Researcher: The target is a cofilin from Gigasporaceae fungi, and the binder is a nanobody. Which surface does it cover?

Target sequence: MYKYILYKFSDDKTHFIIDKAVETTASDENDGTNYKKSYEKFYAEITIKKVPYFAVYDFDYEKLGEGHRKKIIFISWIPANADILNKFLSAASKQILVTKLDVSFQIQGIEAKDIVFETVLDKVRKLK

Starting nanobody: EVQLVESGGGLVQAGGSLRLSCVASGITLNDGLLAWYRQPPGNERDWVATIAGDKTGYADSVKGRFTVSRDNAKNTLYLQMNSLEPEDTATYYCWDWVNGIWGQGTLVTVSS

Computed backbone of the complex, before any changes:
């Protein structure tokens, strides 16, 4: 079971490849304190990337009044300072990856603040 | 059976022009993500141009000289190559991101 998987473009820009796959640990699922801590490890890793990355993340959260919930989310990291080819390909191709992975919830990050834990949590909690 | 077939390659003098075609069969190319790549002799395959809907993108080395276009009625992707230079010598391939298929390639040789 994976907590998250990172994807990037192949060097020739023809397809997506798996860059990293991180297995779920028992501490990832124990409580709300661990939920944020686990996410912040991922956040720190992806937000330093200078080229586009894509992730499927198994997001654990507490839904107020309802308890623990899980949501598979798709995060696209398309940093503002990436080159024009990478930005064009990212915009044109990300739906191919989303469709193949069958993930309905998407968040895009251009700057680190776009995908901080609290921003993701707020968006996920608004889902019915 | 799904295929992409390139044509229009050949020998041309520097400064000349060629138009490459990539005809799809077994699938419809409509508003997908389509691209041209090239592989110079003894080198890796390089990106040349991409078309997605109304938008196009080009490698710096070909910008202003090459134009990618699509004719959905003919199920064909085109690459118009002008002001050809010897460094444009390569086998040219079309690529369909949506279906994950390559054409077989068409050789372009530009002589000085």
């Amino acid at each position: 079971m994976y907590k998250y998987i990172l994807y990037k473009f192949s060097d020739d820009k023809t397809h997506f490849i798996i860059d990293k796959a991180v297995e779920t640990t028992a501490s990832d699922e124990n409580d709300g304190t661990n939920y944020k801590k686990s996410y912040e490890k991922f956040y720190a890793e992806i937000t330093i990337k200078k080229v586009p990355y894509f992730a499927v993340y198994d997001f654990d959260y507490e839904k107020l009044g309802e308890g623990h919930r899980k949501k598979i989310i798709f995060i696209s990291w398309i940093p503002a300072n990436a080159d024009i080819l990478n930005k064009f390909l990212s915009a044109a191709s990300k739906q191919i990856l989303v469709t193949k992975l069958d993930v309905s919830f998407q968040i895009q990050g251009i700057e680190a603040k776009d995908i901080v834990f609290e921003t993701v949590l707020d968006k996920v909690r608004k889902l019915k | 059976e799904v295929q992409l077939v390139e044509s229009g390659g050949g020998l041309v003098q520097a400064g000349g022009s060629l138009r490459l075609s990539c005809v799809a069969s077994g699938i419809t190319l409509n508003d997908g993500l389509l691209a041209w790549y090239r592989q110079p002799p003894g080198n890796e395959r390089d990106w040349v141009a991409t078309i997605a809907g109304d938008k196009t993108g080009y490698a710096d080395s070909v910008k202003g000289r090459f134009t990618v276009s699509r004719d959905n009625a003919k199920n064909t992707l085109y690459l118009q190559m002008n002001s050809l230079e010897p460094e444009d010598t390569a086998t040219y391939y079309c690529w369909d991101w949506v279906n994950g298929i390559w054409g077989q390639g068409t050789l372009v040789t530009v002589s000085s």

Modeller: It covers a largely hydrophobic helical face, including the target's L85, F88, A92 and I96, and a neighbouring loop from D12 to H15, flanked by the strand residues F9 and F16. The nanobody meets this surface with its CDR loops and the framework residues Y37, W47 and W102. Numbering runs sequentially along each chain, without an antibody scheme. All structures and binding changes here are computed predictions, not measurements.

Researcher: The first trial makes three substitutions in the binder: G to L at position 57 in CDR2, and W to F at position 97 and V to N at position 98 in CDR3. How does it fare?

Modeller: It outperforms the start by a wide margin in silico and becomes the running best. G57 only grazes the target's F88, whereas leucine lies against I84, L85 and F88, plausibly burying hydrophobic surface. F97 keeps the tryptophan's contacts with the target's F9, T14, H15, F16, S93 and I96, giving up K13. N98 sits closer against the target's I96 than valine does. The binder's L33 also reaches L89, while its Y37 loses a hydrogen bond to the K13 backbone. This trial alone cannot divide the credit.

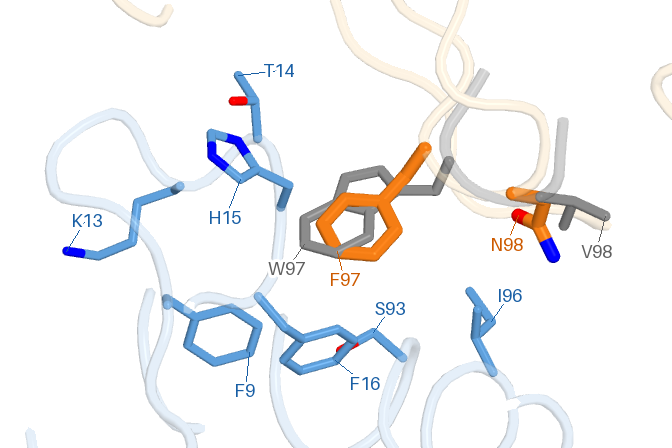
W to F at position 97 and V to N at position 98, with old side chains gray, new ones orange and target residues, including F9, F16 and I96, blue. Throughout, dashed lines are the polar contacts of just the one model drawn; the text counts only contacts that most of the models share.

Researcher: What about A to L at position 52, in CDR2?

Modeller: That is predicted to be very harmful. Alanine rests against the target's F88, and with leucine no reliable binding arrangement emerges. There may be room for only a small side chain.

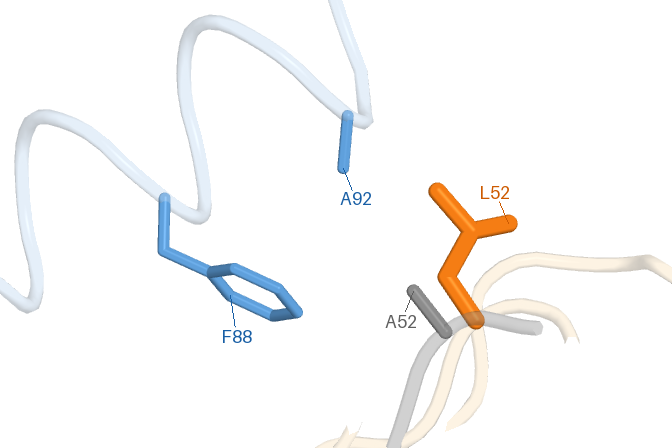
A to L at position 52, with the target's F88 and A92.

Researcher: And L to F at position 57?

Modeller: It underperforms the running best badly in silico. Leucine fits against the target's I84, L85 and F88, but the phenylalanine variant cannot be placed with confidence. Both are hydrophobic, so the rigid, larger ring may be a poor match in shape.

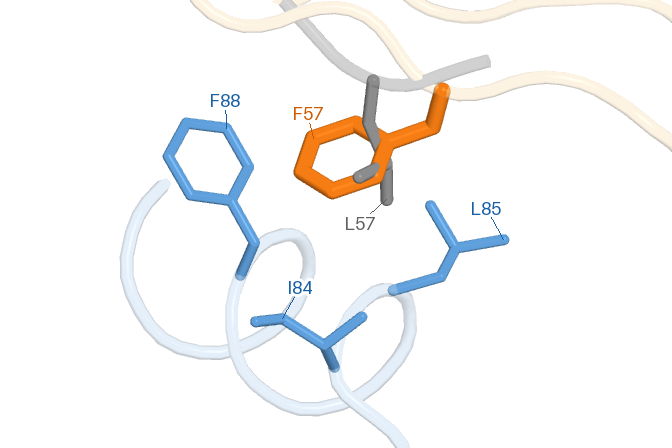
L to F at position 57, with the target's I84, L85 and F88.

Researcher: How does F to M at position 97 do?

Modeller: The substitution is predicted to be strongly harmful. Phenylalanine sits where the target's loop, strand and helix meet, among F9, H15, F16 and I96. Methionine yields no dependable complex, perhaps because a flexible chain cannot replace a flat ring there.

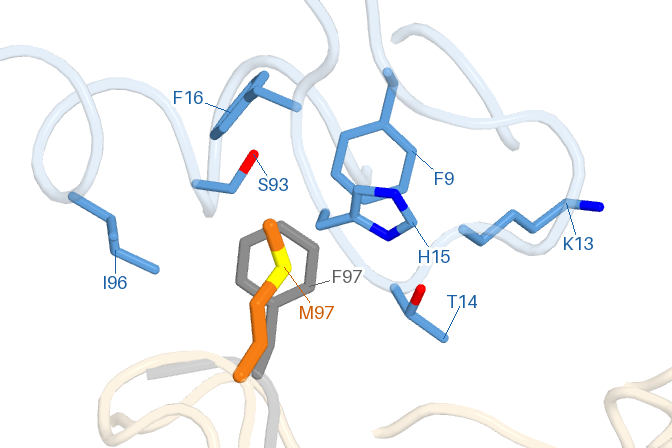
F to M at position 97, with target residues including F9, H15, F16 and I96.

Researcher: What happens with T to Y at position 50, in CDR2?

Modeller: Tyrosine is predicted to be helpful and joins the running best. Threonine touches only the target's F88, while the longer aromatic side chain spans L85, F88 and L89. That wider hydrophobic coverage probably outweighs the loss of the contact between the binder's L33 and the target's S93.

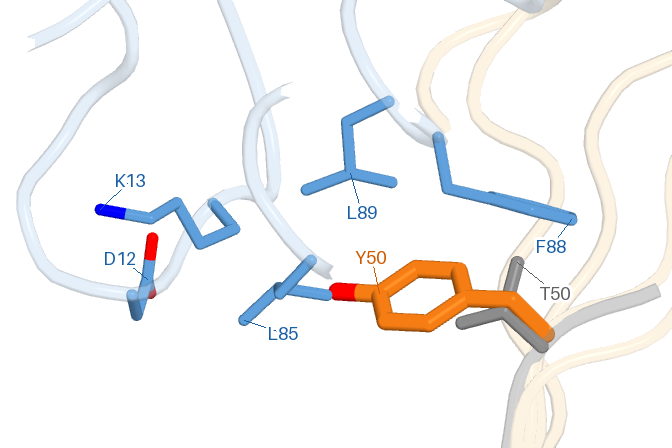
T to Y at position 50, with target residues including L85, F88 and L89.

Researcher: Suppose position 57 goes back, from L to G.

Modeller: In silico, the reversal underperforms severely. It removes the side chain covering the target's I84, L85 and F88, and the placement becomes uncertain. This isolates one of the first trial's substitutions and suggests that L57 matters greatly in the current design.

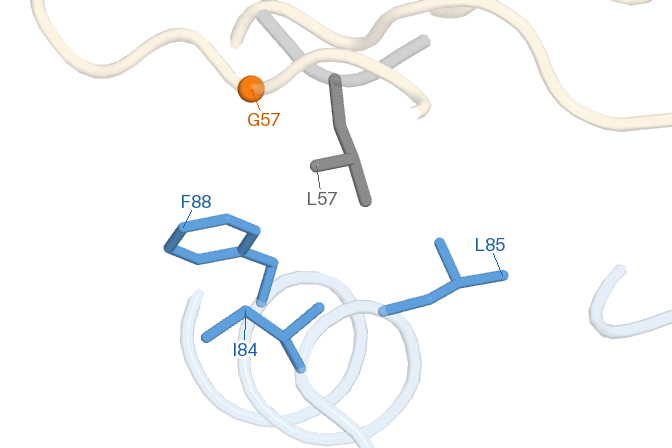
L to G at position 57, with the target's I84, L85 and F88.

Researcher: What does T to D at position 56, also in CDR2, do?

Modeller: It is predicted to be harmless, with no real gain, so T56 stays. Both side chains merely brush the target's F88. The added negative charge probably remains exposed to water.

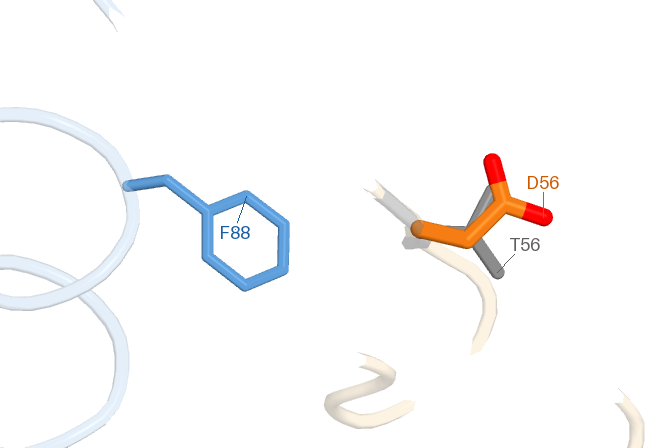
T to D at position 56, with the target's F88.

Researcher: And T to V at position 56?

Modeller: This too is predicted to be neutral, and the running best is unchanged. Valine swaps a hydroxyl for a methyl but still only skims the target's F88, apparently too lightly for added hydrophobicity to count.

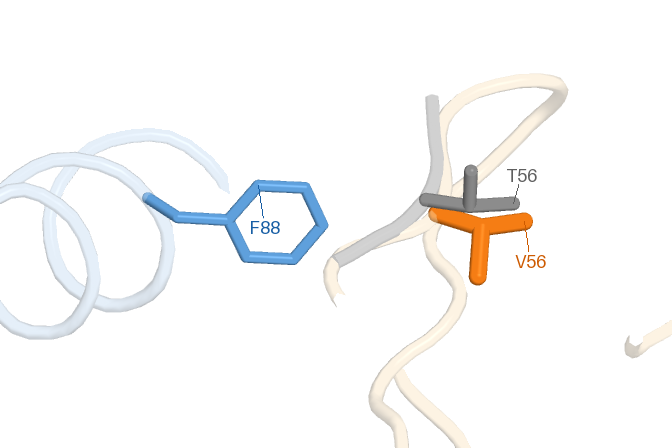
T to V at position 56, with the target's F88.

Researcher: Another trial combines L to M at position 33 in CDR1 with Y to T at position 50 and I to R at position 51 in CDR2. What is the result?

Modeller: Together they are predicted to be very harmful. In the running best, L33 contacts the target's L89 and A92, Y50 covers L85, F88 and L89, and I51 makes no consistent contact. The variant has no trustworthy placement. Giving up the tyrosine probably costs something, given the earlier trial at position 50, but no single substitution can take the blame.

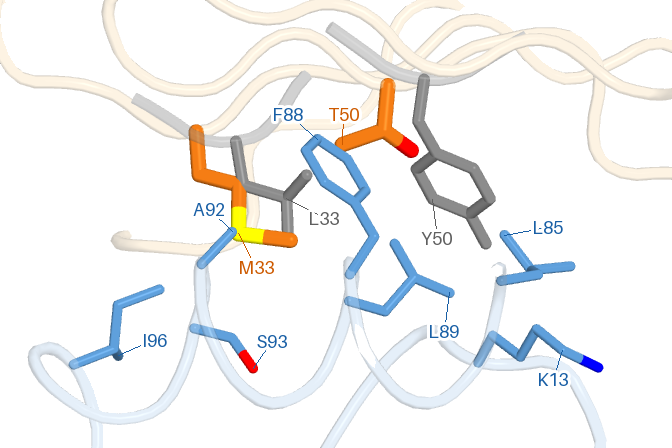
Y to T at position 50 and L to M at position 33, with target residues including L85, F88, L89 and A92.

Researcher: How about F to V at position 97?

Modeller: Valine underperforms by a large margin in silico, leaving no credible complex. It is probably too short to bridge the target's F9 and F16 on one side and S93 and I96 on the other, as the ring does.

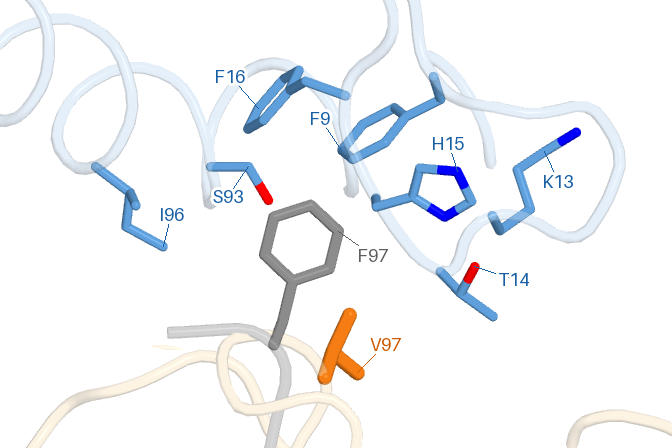
F to V at position 97, with target residues including F9, F16, S93 and I96.

Researcher: What comes of Y to R at position 50?

Modeller: Arginine is predicted to be highly harmful, and the nanobody's placement becomes unreliable. Tyrosine lies on the target's L85, F88 and L89, and these nonpolar residues would offer little to compensate a buried positive charge.

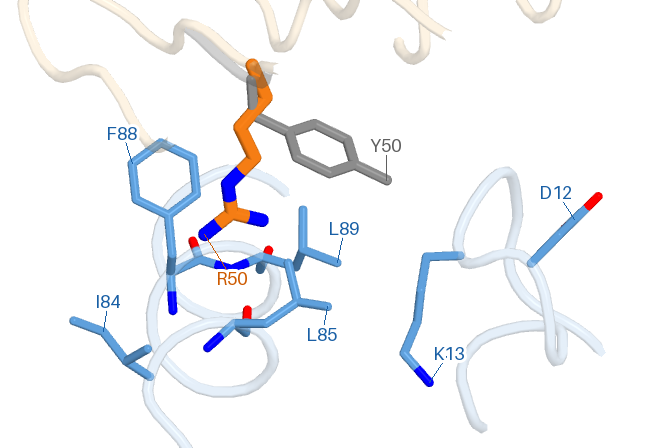
Y to R at position 50, laid onto the earlier design's pose, with target residues including L85, F88 and L89.

Researcher: And F to I at position 97?

Modeller: It underperforms heavily in silico, with no convincing arrangement to replace the ring's contacts around the target's F9, H15 and F16. Tryptophan and phenylalanine both settle here, while methionine, valine and isoleucine do not. That suggests the site needs an aromatic ring, and hydrophobicity alone is insufficient.

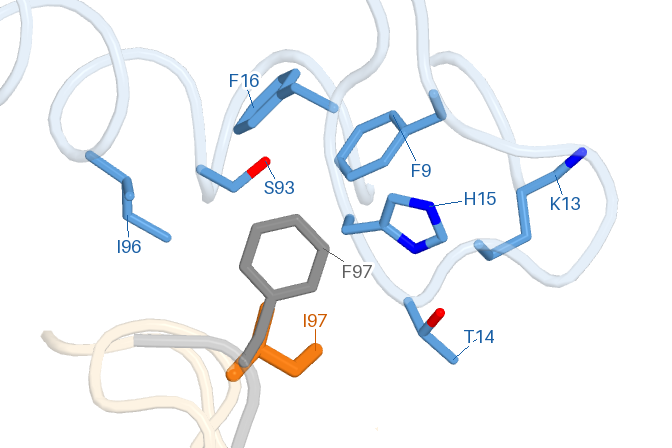
F to I at position 97, with target residues including F9, H15, F16 and I96.

Researcher: What about K to P at position 55, in CDR2?

Modeller: Proline is predicted to be harmless but no improvement, so K55 remains. Both residues lean on the target's F88. The contact seems to need only some hydrocarbon surface, which either can supply, and not the lysine's charge.

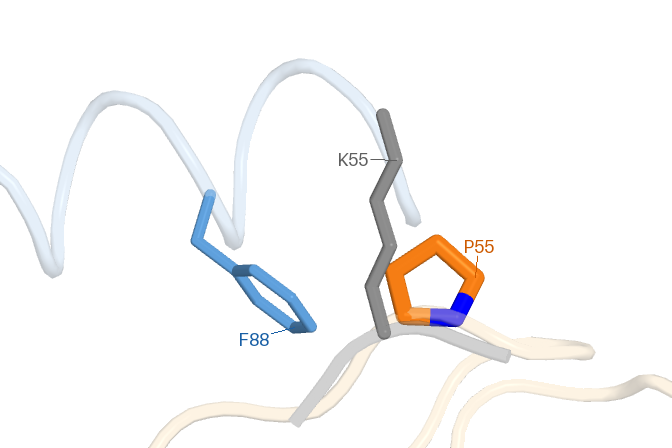
K to P at position 55, with the target's F88.

Researcher: How does L to Q at position 33 fare?

Modeller: That substitution is predicted to be severely harmful. Leucine nestles against the target's L89 and A92, and the glutamine variant finds no well-supported position. A polar amide is probably ill suited to those nonpolar neighbours.

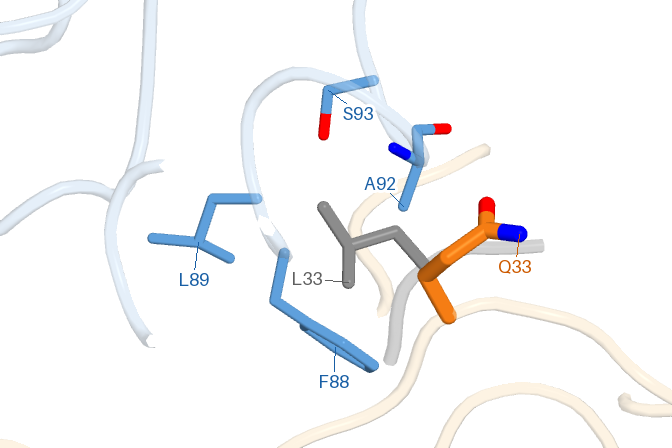
L to Q at position 33, with target residues including L89 and A92.

Researcher: And T to S at position 56?

Modeller: Serine is predicted to be inconsequential, and threonine is kept. Contact with the target's F88 is marginal either way, consistent with this position lying at the rim of the interface.

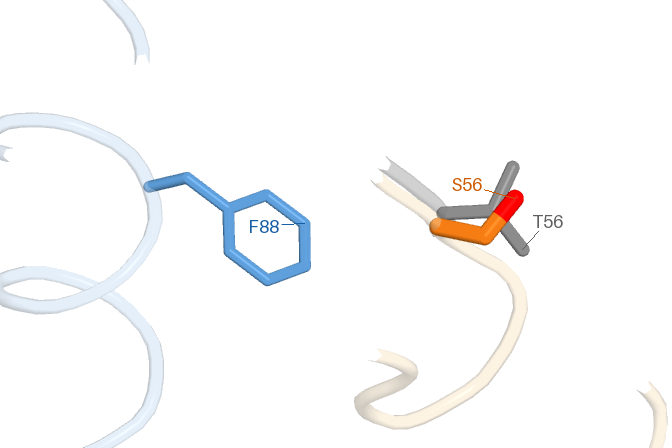
T to S at position 56, with the target's F88.

Researcher: What does L to I at position 33 do?

Modeller: Isoleucine underperforms the running best greatly in silico. It keeps the target's A92 but trades L89 for S93. The binder's Y37 also loses its packing against T14, and its F97 loses H15. Branching closer to the backbone may shift how the nanobody sits, loosening its hold on the target's loop.

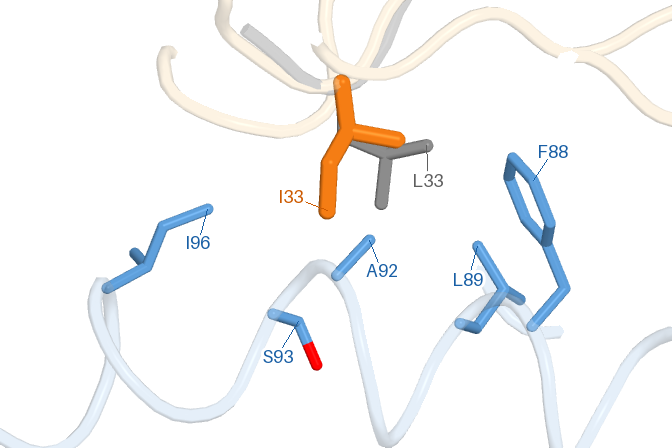
L to I at position 33, with target residues including L89, A92 and S93.

Researcher: What about G to L at position 100, in CDR3?

Modeller: It outperforms the running best in silico and is carried forward. Glycine has no lasting contact, while leucine lightly touches the target's T14, H15 and K100. Such faint contacts do not fully explain the gain, though leucine may also restrain the CDR3 backbone.

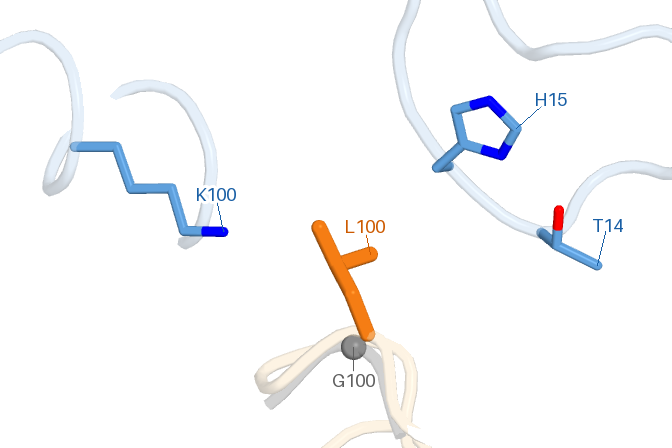
G to L at binder position 100, with the target's T14, H15 and K100.

Researcher: With that leucine in place, how does Y to R at position 50 do?

Modeller: Once again it is predicted to be very harmful. The tyrosine's contacts with the target's L85, F88 and L89 give way to an uncertain placement, probably through the same mismatch of charge and nonpolar surface.

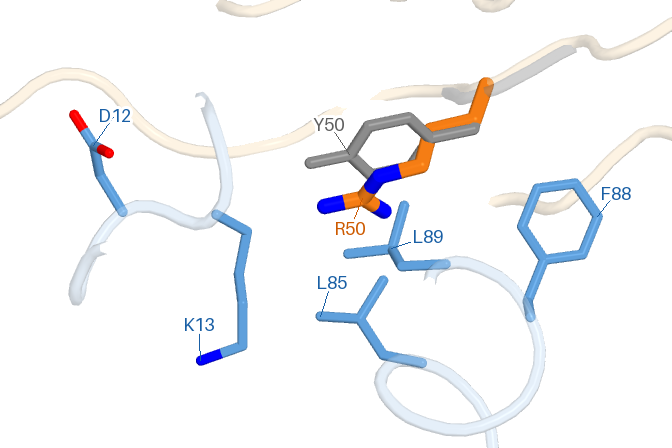
Y to R at position 50, laid onto the earlier design's pose, with target residues including L85, F88 and L89.

Researcher: Which design is best overall?

Modeller: The one carrying Y50, L57, F97, N98 and L100. It far outperforms the start in silico, although its predicted interface is only moderately confident.

Final nanobody: EVQLVESGGGLVQAGGSLRLSCVASGITLNDGLLAWYRQPPGNERDWVAYIAGDKTLYADSVKGRFTVSRDNAKNTLYLQMNSLEPEDTATYYCWDFNNLIWGQGTLVTVSS

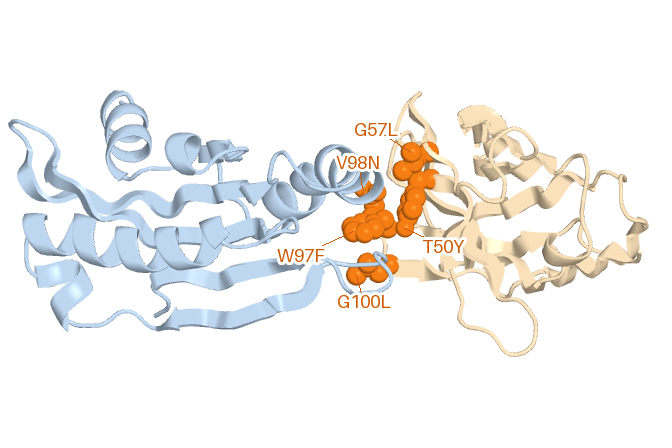
The whole final complex, with the target pale blue, the binder pale orange and side chains that differ from the start as orange spheres.

Researcher: What does this target want from a binder?

Modeller: The predictions favor close hydrophobic coverage of the helical face from I84 to A92, using tyrosine at binder position 50 and leucine at 33 and 57, with W47 alongside. They also favor an aromatic ring at 97, between the target's F9, F16 and I96.

The binder's Y37, W95 and W102 gather around the target's T14, with Y37 hydrogen bonding to the D12 backbone and W95 to the T14 backbone. The backbone of the binder's N98 hydrogen bonds to the target's K100, though none of these four binder residues is tested alone. Leucine is favored over glycine at binder position 100, and positions 55 and 56 tolerate the substitutions tried.

The predictions argue against leucine's bulk at 52, arginine at 50, glutamine or isoleucine at 33, glycine or phenylalanine at 57, and non-aromatic side chains at 97. Shape appears to matter here as much as hydrophobicity.